The chemical problem at this site is how to cover a patch of hydrophobic side chains while accommodating the acids and arginines along its edge. The target is a DUF7344 domain-containing protein from Halobacteria, possibly just one domain of it, and the binder is a helical miniprotein of 92 residues. Nothing here was measured: the structures and the effects on binding are all computational predictions.

The target sequence is: MIPSSNSPSASPDVDDFSGEDVDTVMGLLADQRRRTLLRSLERADGTATLSEVAEAIATEARTPDPGAISDLAGVSSRDVREVRISLHHLHVPKLAAAGAIDYDSETETLTLRERGRTLLDRQEAVCGPLR

The starting binder is: SPEEEKRKILEKLKKYIRDLIDEFEEALENEPISAAEVNRYLSNFEFNVQFFLNFIRKTLSGEELKKELKIIREFVKEFFELLKEYLERRSQ

Predicted structure:
């Protein structure tokens, strides 16, 4: 080995790509609504209703980070309903099929699984902690 | 081979970014789009670009890295031209 060992070692957390299909992980985290869904579940100690998550997503879209386009309108019941429809038909099935969450259709309750927590860690490594 | 798997992953990650740009362009053309919807596209684009940058910085170096950086720079330019069009329409 010719190079010296003086270089700073990489953090163990920068090995986020080991043991996982990288493009599959990106596909799961590509949409803000899925990222917010996972974060909402974590903040709710792992369990929340579909309606609670839909409200969180709709509310977060109205208060964007610096550099985002200004929000022109407040949260409406139509906005929440649209988000809820997309969660029910697209985002929840996608995350559930991947093993990131469980969905109980009778109680409309979402539960965060261990893979979902791993995805959250990857999300935070990319963006830094959200608030 | 490890090099072919790396290339396949790179192409899939770039496809996610390309698809997002194309979806945003279509949304701008077909119906009035809300600021909240535009902010979602912006948030998604920023996340996908950062994910891609993290990947290539960890897996590539030298000329291979420079090549991918040029490609992502063109994606960023393209996305922001679409955003500029939205802002111009909105101000009219």
């Amino acid at each position: 080995m010719i190079p010296s060992s003086n270089s700073p070692s990489a953090s163990p957390d920068v090995d986020d790509f080991s043991g996982e299909d990288v493009d599959t992980v990106m596909g799961l985290l590509a949409d803000q609504r899925r990222r917010t869904l996972l974060r909402s579940l974590e903040r709710a100690d792992g369990t929340a209703t579909l309606s609670e998550v839909a409200e969180a997503i709709a509310t977060e879209a109205r208060t964007p980070d610096p550099g985002a386009i200004s929000d022109l309108a407040g949260v409406s019941s139509r906005d929440v309903r649209e988000v809820r429809i997309s969660l029910h038909h697209l985002h929840v099935p996608k995350l559930a099929a991947a093993g990131a969450i469980d969905y109980d259709s009778e109680t409309e309750t979402l539960t965060l699984r261990e893979r979902g927590r791993t995805l959250l860690d990857r999300q935070e490594a990319v963006c830094g902690p959200l608030r | 081979s490890p090099e072919e798997e790396k290339r396949k992953i790179l192409e899939k990650l770039k496809k996610y970014i390309r698809d997002l740009i194309d979806e945003f362009e279509e949304a701008l053309e077909n119906e009035p789009i809300s600021a909240a919807e535009v902010n979602r596209y912006l948030s998604n684009f920023e996340f996908n670009v950062q994910f891609f940058l993290n990947f290539i910085r960890k897996t590539l170096s030298g000329e291979e890295l420079k090549k991918e950086l040029k490609i992502i720079r063109e994606f960023v330019k393209e996305f922001f031209e679409l955003l500029k069009e939205y802002l111009e329409r909105r101000s009219q």

At the outset, the binder's first helix lays Ile9, Lys12, Leu13 and Tyr16 along the target's Val22, Asp23, Met26 and Gly27. Its second helix brings Phe47, Phe51 and Phe55 to the hydrophobic patch, and Arg40, Ser43 and Asn44 to the polar stretch from target Asp31 to Arg35. Each variant makes one substitution in the current lead, the best design up to that point, and is compared with it.

Scoring L13M suggests much better binding to the target. Leu13, on the binder's first helix, rests against target Val22, Asp23 and Met26. Methionine keeps the two hydrophobic partners and lets go of the aspartate, while binder Ile17 now reaches target Met26 too. An unbranched, flexible side chain probably settles more easily onto this surface. The variant becomes the current lead.

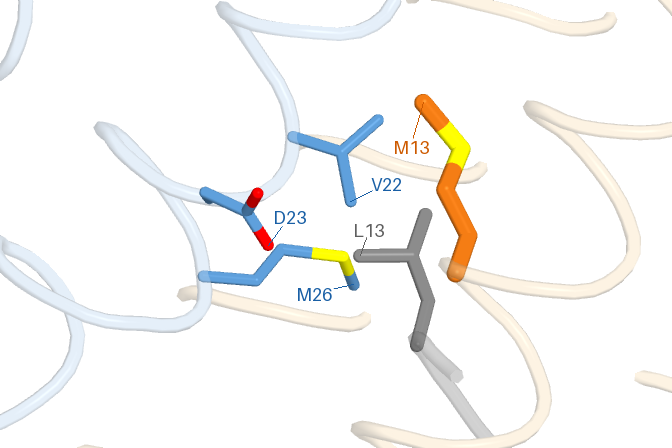
L13M beside target Val22, Asp23 and Met26, with the old side chain in gray, the new one in orange and target residues in blue. The close-ups each come from a single predicted structure, whose polar contacts are dashed; the text counts only contacts that most of the models share.

The N54L variant is predicted to bind far less strongly than the current lead. Asn54, on the second helix, only grazes target Ala125 and Val126, whereas leucine sits against target Phe17 and Val126. But other contacts go: binder Tyr16 leaves target Gly27, binder Ile17 leaves target Met26, and binder Gln50 leaves target Val126. The new hydrophobic contact seems to come at the expense of the surrounding fit.

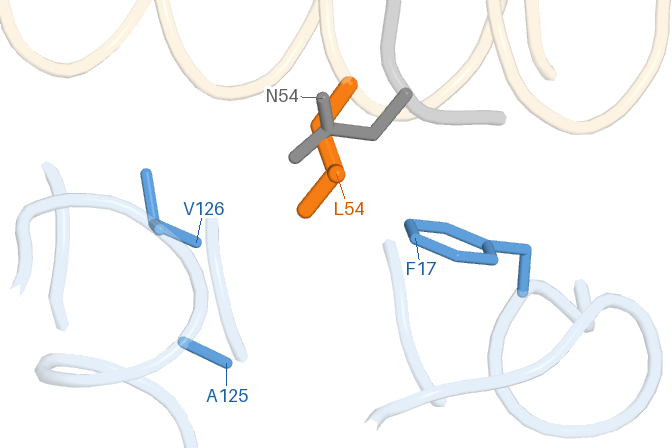
N54L with target Phe17, Ala125 and Val126.

Y16F is worth a look, because it impairs predicted binding. In the current lead, binder Tyr16 lies over target Val22, Asp23, Met26 and Gly27 and hydrogen-bonds to Asp23. Phenylalanine keeps most of that footprint but loses Val22 and, lacking a hydroxyl, the hydrogen bond. Tyrosine probably suits this spot because it can both cover the helix and satisfy the carboxylate.

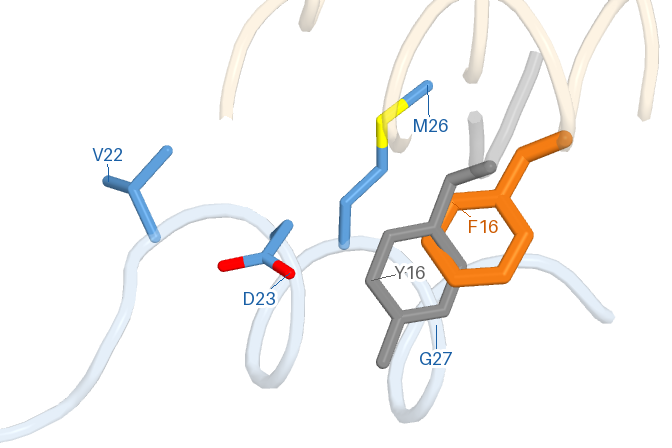
Y16F with target Val22, Asp23, Met26 and Gly27.

With F55L, modelled binding weakens sharply. Both side chains reach target Phe17 from the second helix, so the damage appears to be indirect. Binder Tyr16 trades target Gly27 for Ala30, and binder Ile17 and Asn48 both come away from target Met26. The larger aromatic ring may help hold the two binder helices in register with the target.

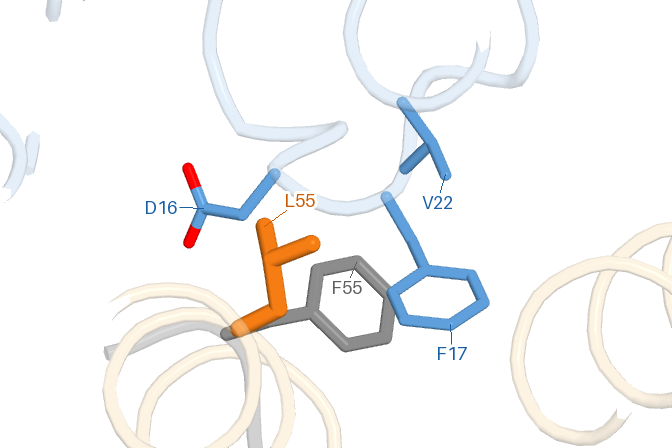
F55L with target Asp16, Phe17 and Val22.

For R90V, the computed verdict is destabilizing for binding. Arg90 sits in a loop at the binder's C-terminal end and merely brushes target Ile69, and valine makes no lasting contact with the target. So small a change in contacts does not explain the loss.

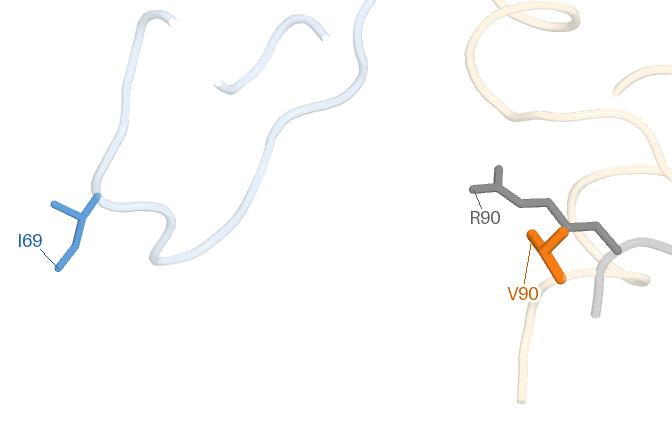
R90V with target Ile69.

Following N44Y, predicted affinity stays about the same. Binder Asn44 lies against target Ala30 and Asp31 and hydrogen-bonds to the backbone of Gln32. Tyrosine covers the same pair but bonds to Asp31 instead. Nearby, binder Ser43 swaps its packing against target Gln32 for a hydrogen bond, and binder Arg40 loses its salt bridge to target Asp31. The exchanges apparently balance, and the lead keeps Asn44.

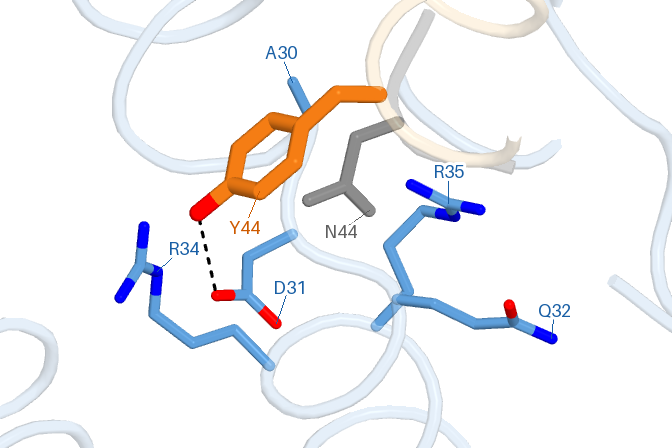
N44Y with target Ala30, Asp31, Gln32, Arg34 and Arg35.

Scoring S43P points to much poorer binding. Ser43, on the second helix, touches target Gln32 and hydrogen-bonds to target Arg35; proline retains only the Gln32 contact. It has neither a hydroxyl for the arginine nor an amide hydrogen for its own helix, so lost bonding and backbone strain may both contribute.

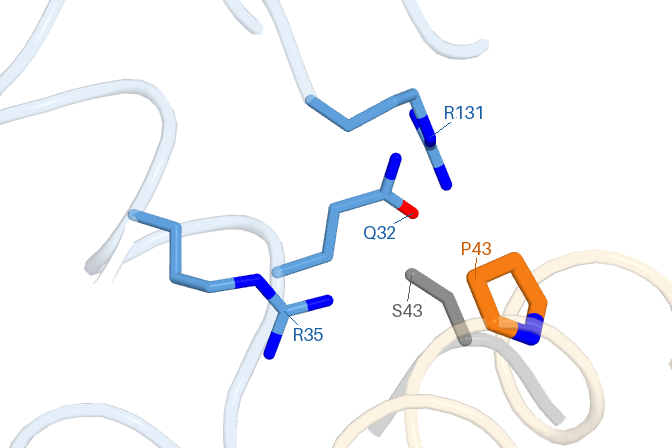
S43P with target Gln32, Arg35 and Arg131.

The N48A variant is expected to bind about as strongly as the current lead. Alanine touches target Met26 just as binder Asn48 does, which suggests that the amide adds little. The salt bridge from binder Arg40 to target Asp31 disappears again, with no evident penalty. With nothing gained, Asn48 stays.

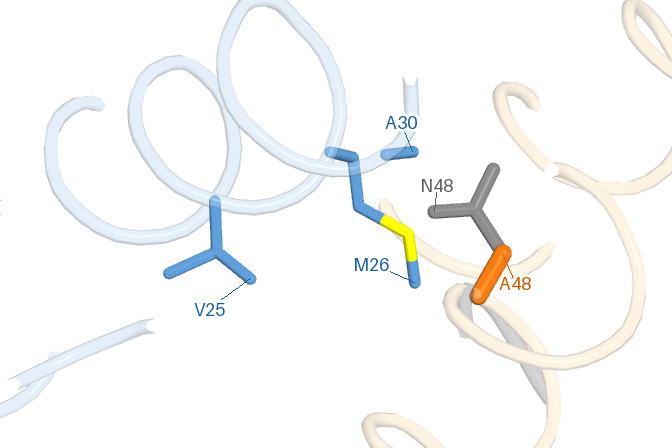
N48A with target Val25, Met26 and Ala30.

F51A impairs binding in the prediction. From the second helix, Phe51 spans target Val25, Met26 and Val126, while alanine reaches only Met26. The binder shifts: its Lys58 picks up target Val14, but its Ser43 and Asn44 lose their hydrogen bonds to target Arg35 and the Gln32 backbone. The ring seems to seat the helix, with consequences as far away as the polar edge.

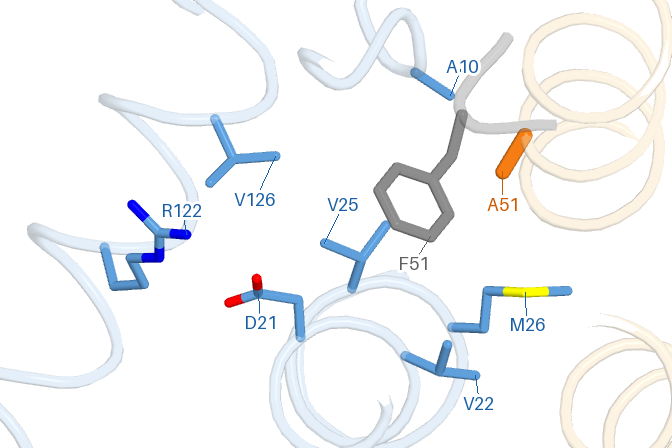
F51A with target Ala10, Asp21, Val22, Val25, Met26, Arg122 and Val126.

With S43Y, predicted binding weakens. Tyrosine keeps the contact with target Gln32 and extends to target Arg131, and binder Asn44 also comes against Gln32. However, the hydrogen bond to target Arg35 is gone, as is the salt bridge between binder Lys12 and target Asp23. Both replacements for Ser43 give up the Arg35 bond, so a small hydroxyl-bearing side chain looks better matched here.

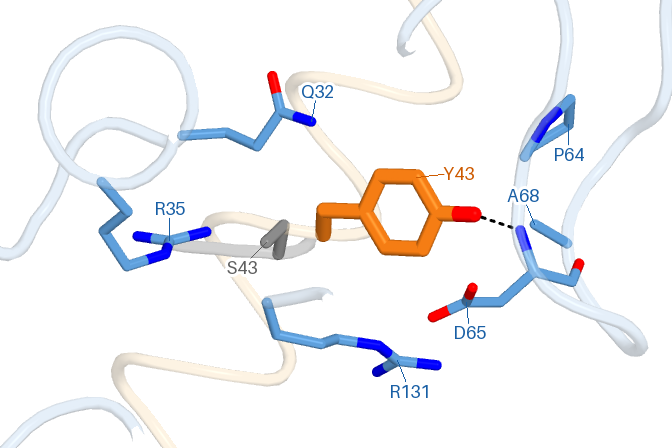
S43Y with target Gln32, Arg35, Pro64, Asp65, Ala68 and Arg131.

The modelled effect of F47Y is to destabilize binding. Binder Phe47 nestles among target Val25, Leu29, Ala30, Arg35, Gln123, Val126 and Cys127. Tyrosine loses the last two, and the binder moves. Its Phe51 takes up target Cys127 and its Asn54 and Lys58 bond to the backbone of target Val126, but its Gln50 leaves that valine and its Arg40 loses the salt bridge to target Asp31. This largely nonpolar pocket probably has little room for an added hydroxyl.

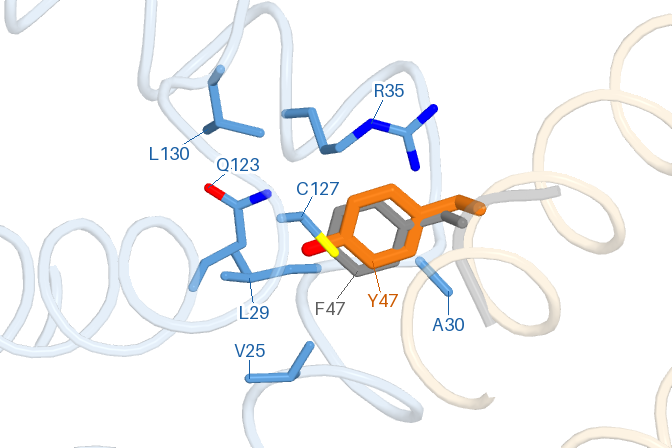
F47Y with target Val25, Leu29, Ala30, Arg35, Gln123, Cys127 and Leu130.

After R57L, computed affinity for the target increases. Neither arginine nor leucine at this second-helix position makes a persistent contact with the target, so the interface offers no explanation. An effect on the binder's own packing or charge is possible, but that is conjecture. The variant, carrying both L13M and R57L, becomes the current lead.

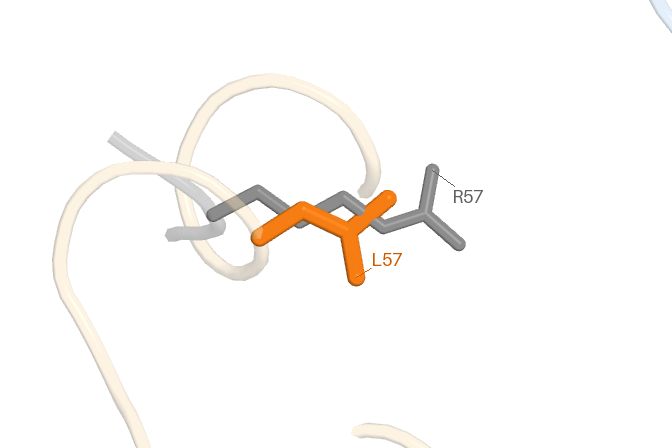
R57L, with no target residue near enough to be drawn.

Scoring Y16P suggests poorer binding. Proline gives up the whole footprint of binder Tyr16, including the hydrogen bond to target Asp23, and is an awkward residue within a helix. The neighbors rearrange, with binder Lys12 and Met13 settling against target Asp23, while binder Ile9 leaves target Ser18 and Lys12 loses target Gly19 and Val22. As with phenylalanine, the combination of ring and hydroxyl seems to be missed.

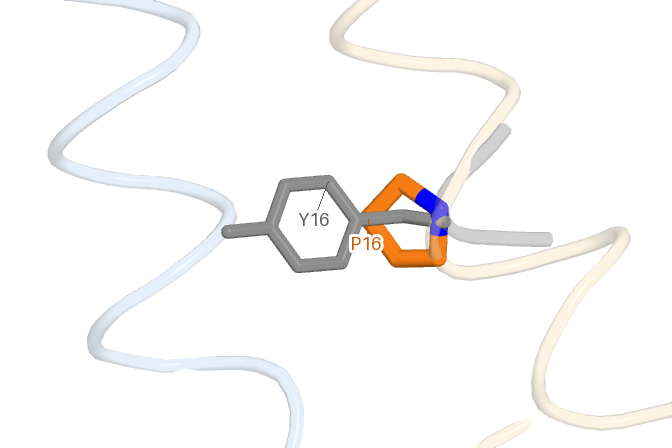
Y16P, with the old binder laid onto the new pose and no target residue near enough to be drawn.

The K12T variant is predicted to bind much less strongly than the current lead. Binder Lys12 hydrogen-bonds to the backbone of target Gly19, lies along Val22 and forms a salt bridge with Asp23. Threonine, short and uncharged, only touches Asp23. The binder shifts, and its Tyr16 loses both target Val22 and the bond to Asp23. New hydrogen bonds from binder Asn44 and Asn48 to target Arg35 and the Ala30 backbone do not make up for this. Lysine's reach and charge probably both help fix the first helix.

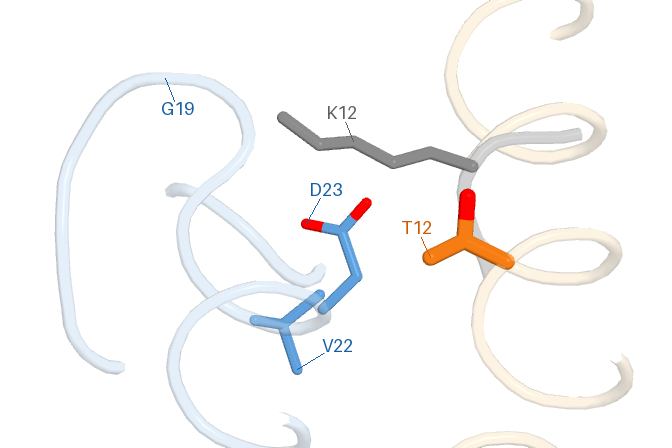
K12T with target Gly19, Val22 and Asp23.

Y16K severely impairs predicted binding. Although a lysine could in principle pair with target Asp23, it finds no steady partner, all of the tyrosine's contacts vanish, and the binder adopts a different pose. A flexible positive charge appears to be no substitute for a flat ring lying across target Met26 and Gly27.

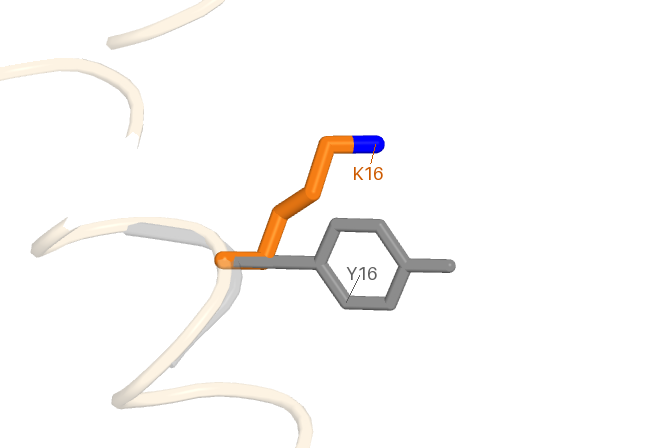
Y16K, shown with the old binder superposed on the new pose and no target residue within drawing range.

With F51L, expected binding falls steeply. In the current lead, binder Phe51 touches target Phe17 as well as Val25, Met26 and Val126; leucine keeps only the last two. Binder Ile9 gains target Val22 and binder Ala36 gains target Ala61, but binder Lys12 and Tyr16 both leave Val22, and Tyr16 loses its bond to target Asp23. Hydrophobic character alone does not seem sufficient here.

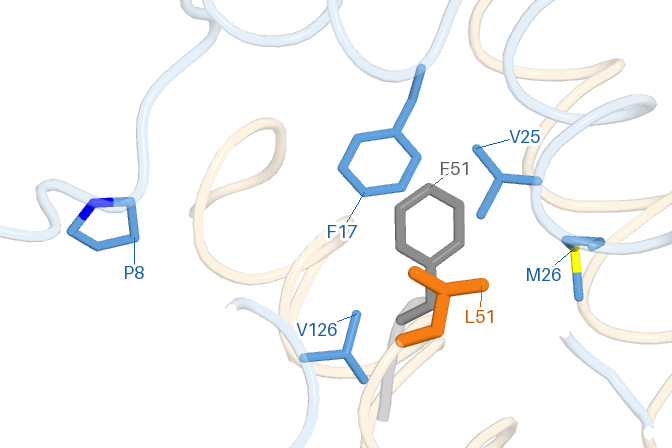
F51L with target Pro8, Phe17, Val25, Met26 and Val126.

For F51M, the prediction is strongly destabilizing for binding. Like leucine, methionine holds target Met26 and Val126 but misses Phe17 and Val25. The binder shifts, bringing its Ile9, Lys12 and Met13 against target Asp23 and breaking their hold on target Ser18, Gly19 and, for Lys12, Val22. Every replacement for Phe51 loses Val25, suggesting that the ring's breadth matters, though the contacts do not explain why alanine costs less than the larger side chains.

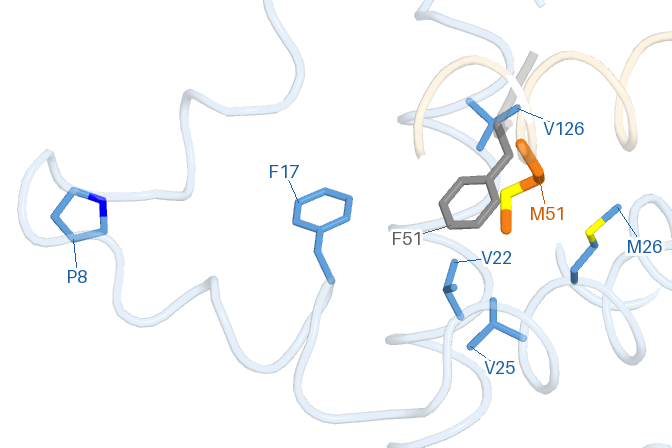
F51M with target Pro8, Phe17, Val22, Val25, Met26 and Val126.

The best design overall carries L13M and R57L. It is predicted to bind far better than the starting binder, and its interface is modelled with confidence.

Its sequence is: SPEEEKRKILEKMKKYIRDLIDEFEEALENEPISAAEVNRYLSNFEFNVQFFLNFILKTLSGEELKKELKIIREFVKEFFELLKEYLERRSQ

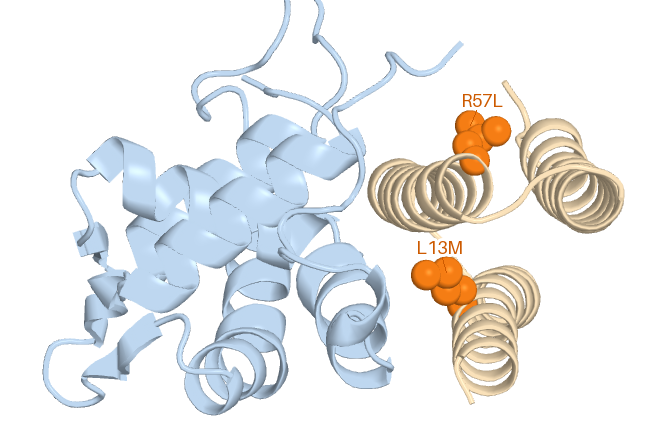
The whole final complex, with the target in pale blue, the binder in pale orange and the side chains that differ from the start as orange spheres.

For this target, the predictions favor a binder whose second helix presents phenylalanines: Phe47 in the pocket around target Leu29, Val126 and Cys127, Phe51 across target Phe17, Val25, Met26 and Val126, and Phe55 against target Phe17. On the first helix they favor a flexible methionine at 13 over target Val22 and Met26, flanked by a long, positive Lys12 and a hydrogen-bonding Tyr16, both engaging target Asp23. At the polar edge, they prefer a small serine at binder position 43, bonded to target Arg35. Binder positions 44 and 48 tolerate the substitutions tried, and the salt bridge to target Asp31 looks dispensable. Leucine at 57 and arginine at 90 are preferred for reasons the contacts leave unclear.

The predictions argue against aliphatic replacements for binder Phe51 and Phe55, a hydroxyl on Phe47, proline at 16 or 43, a bulky ring at 43, and any loss of the chemistry that Lys12 and Tyr16 supply. They also caution against adding hydrophobic contact for its own sake, as with leucine at 54, when it unsettles the fit of both helices.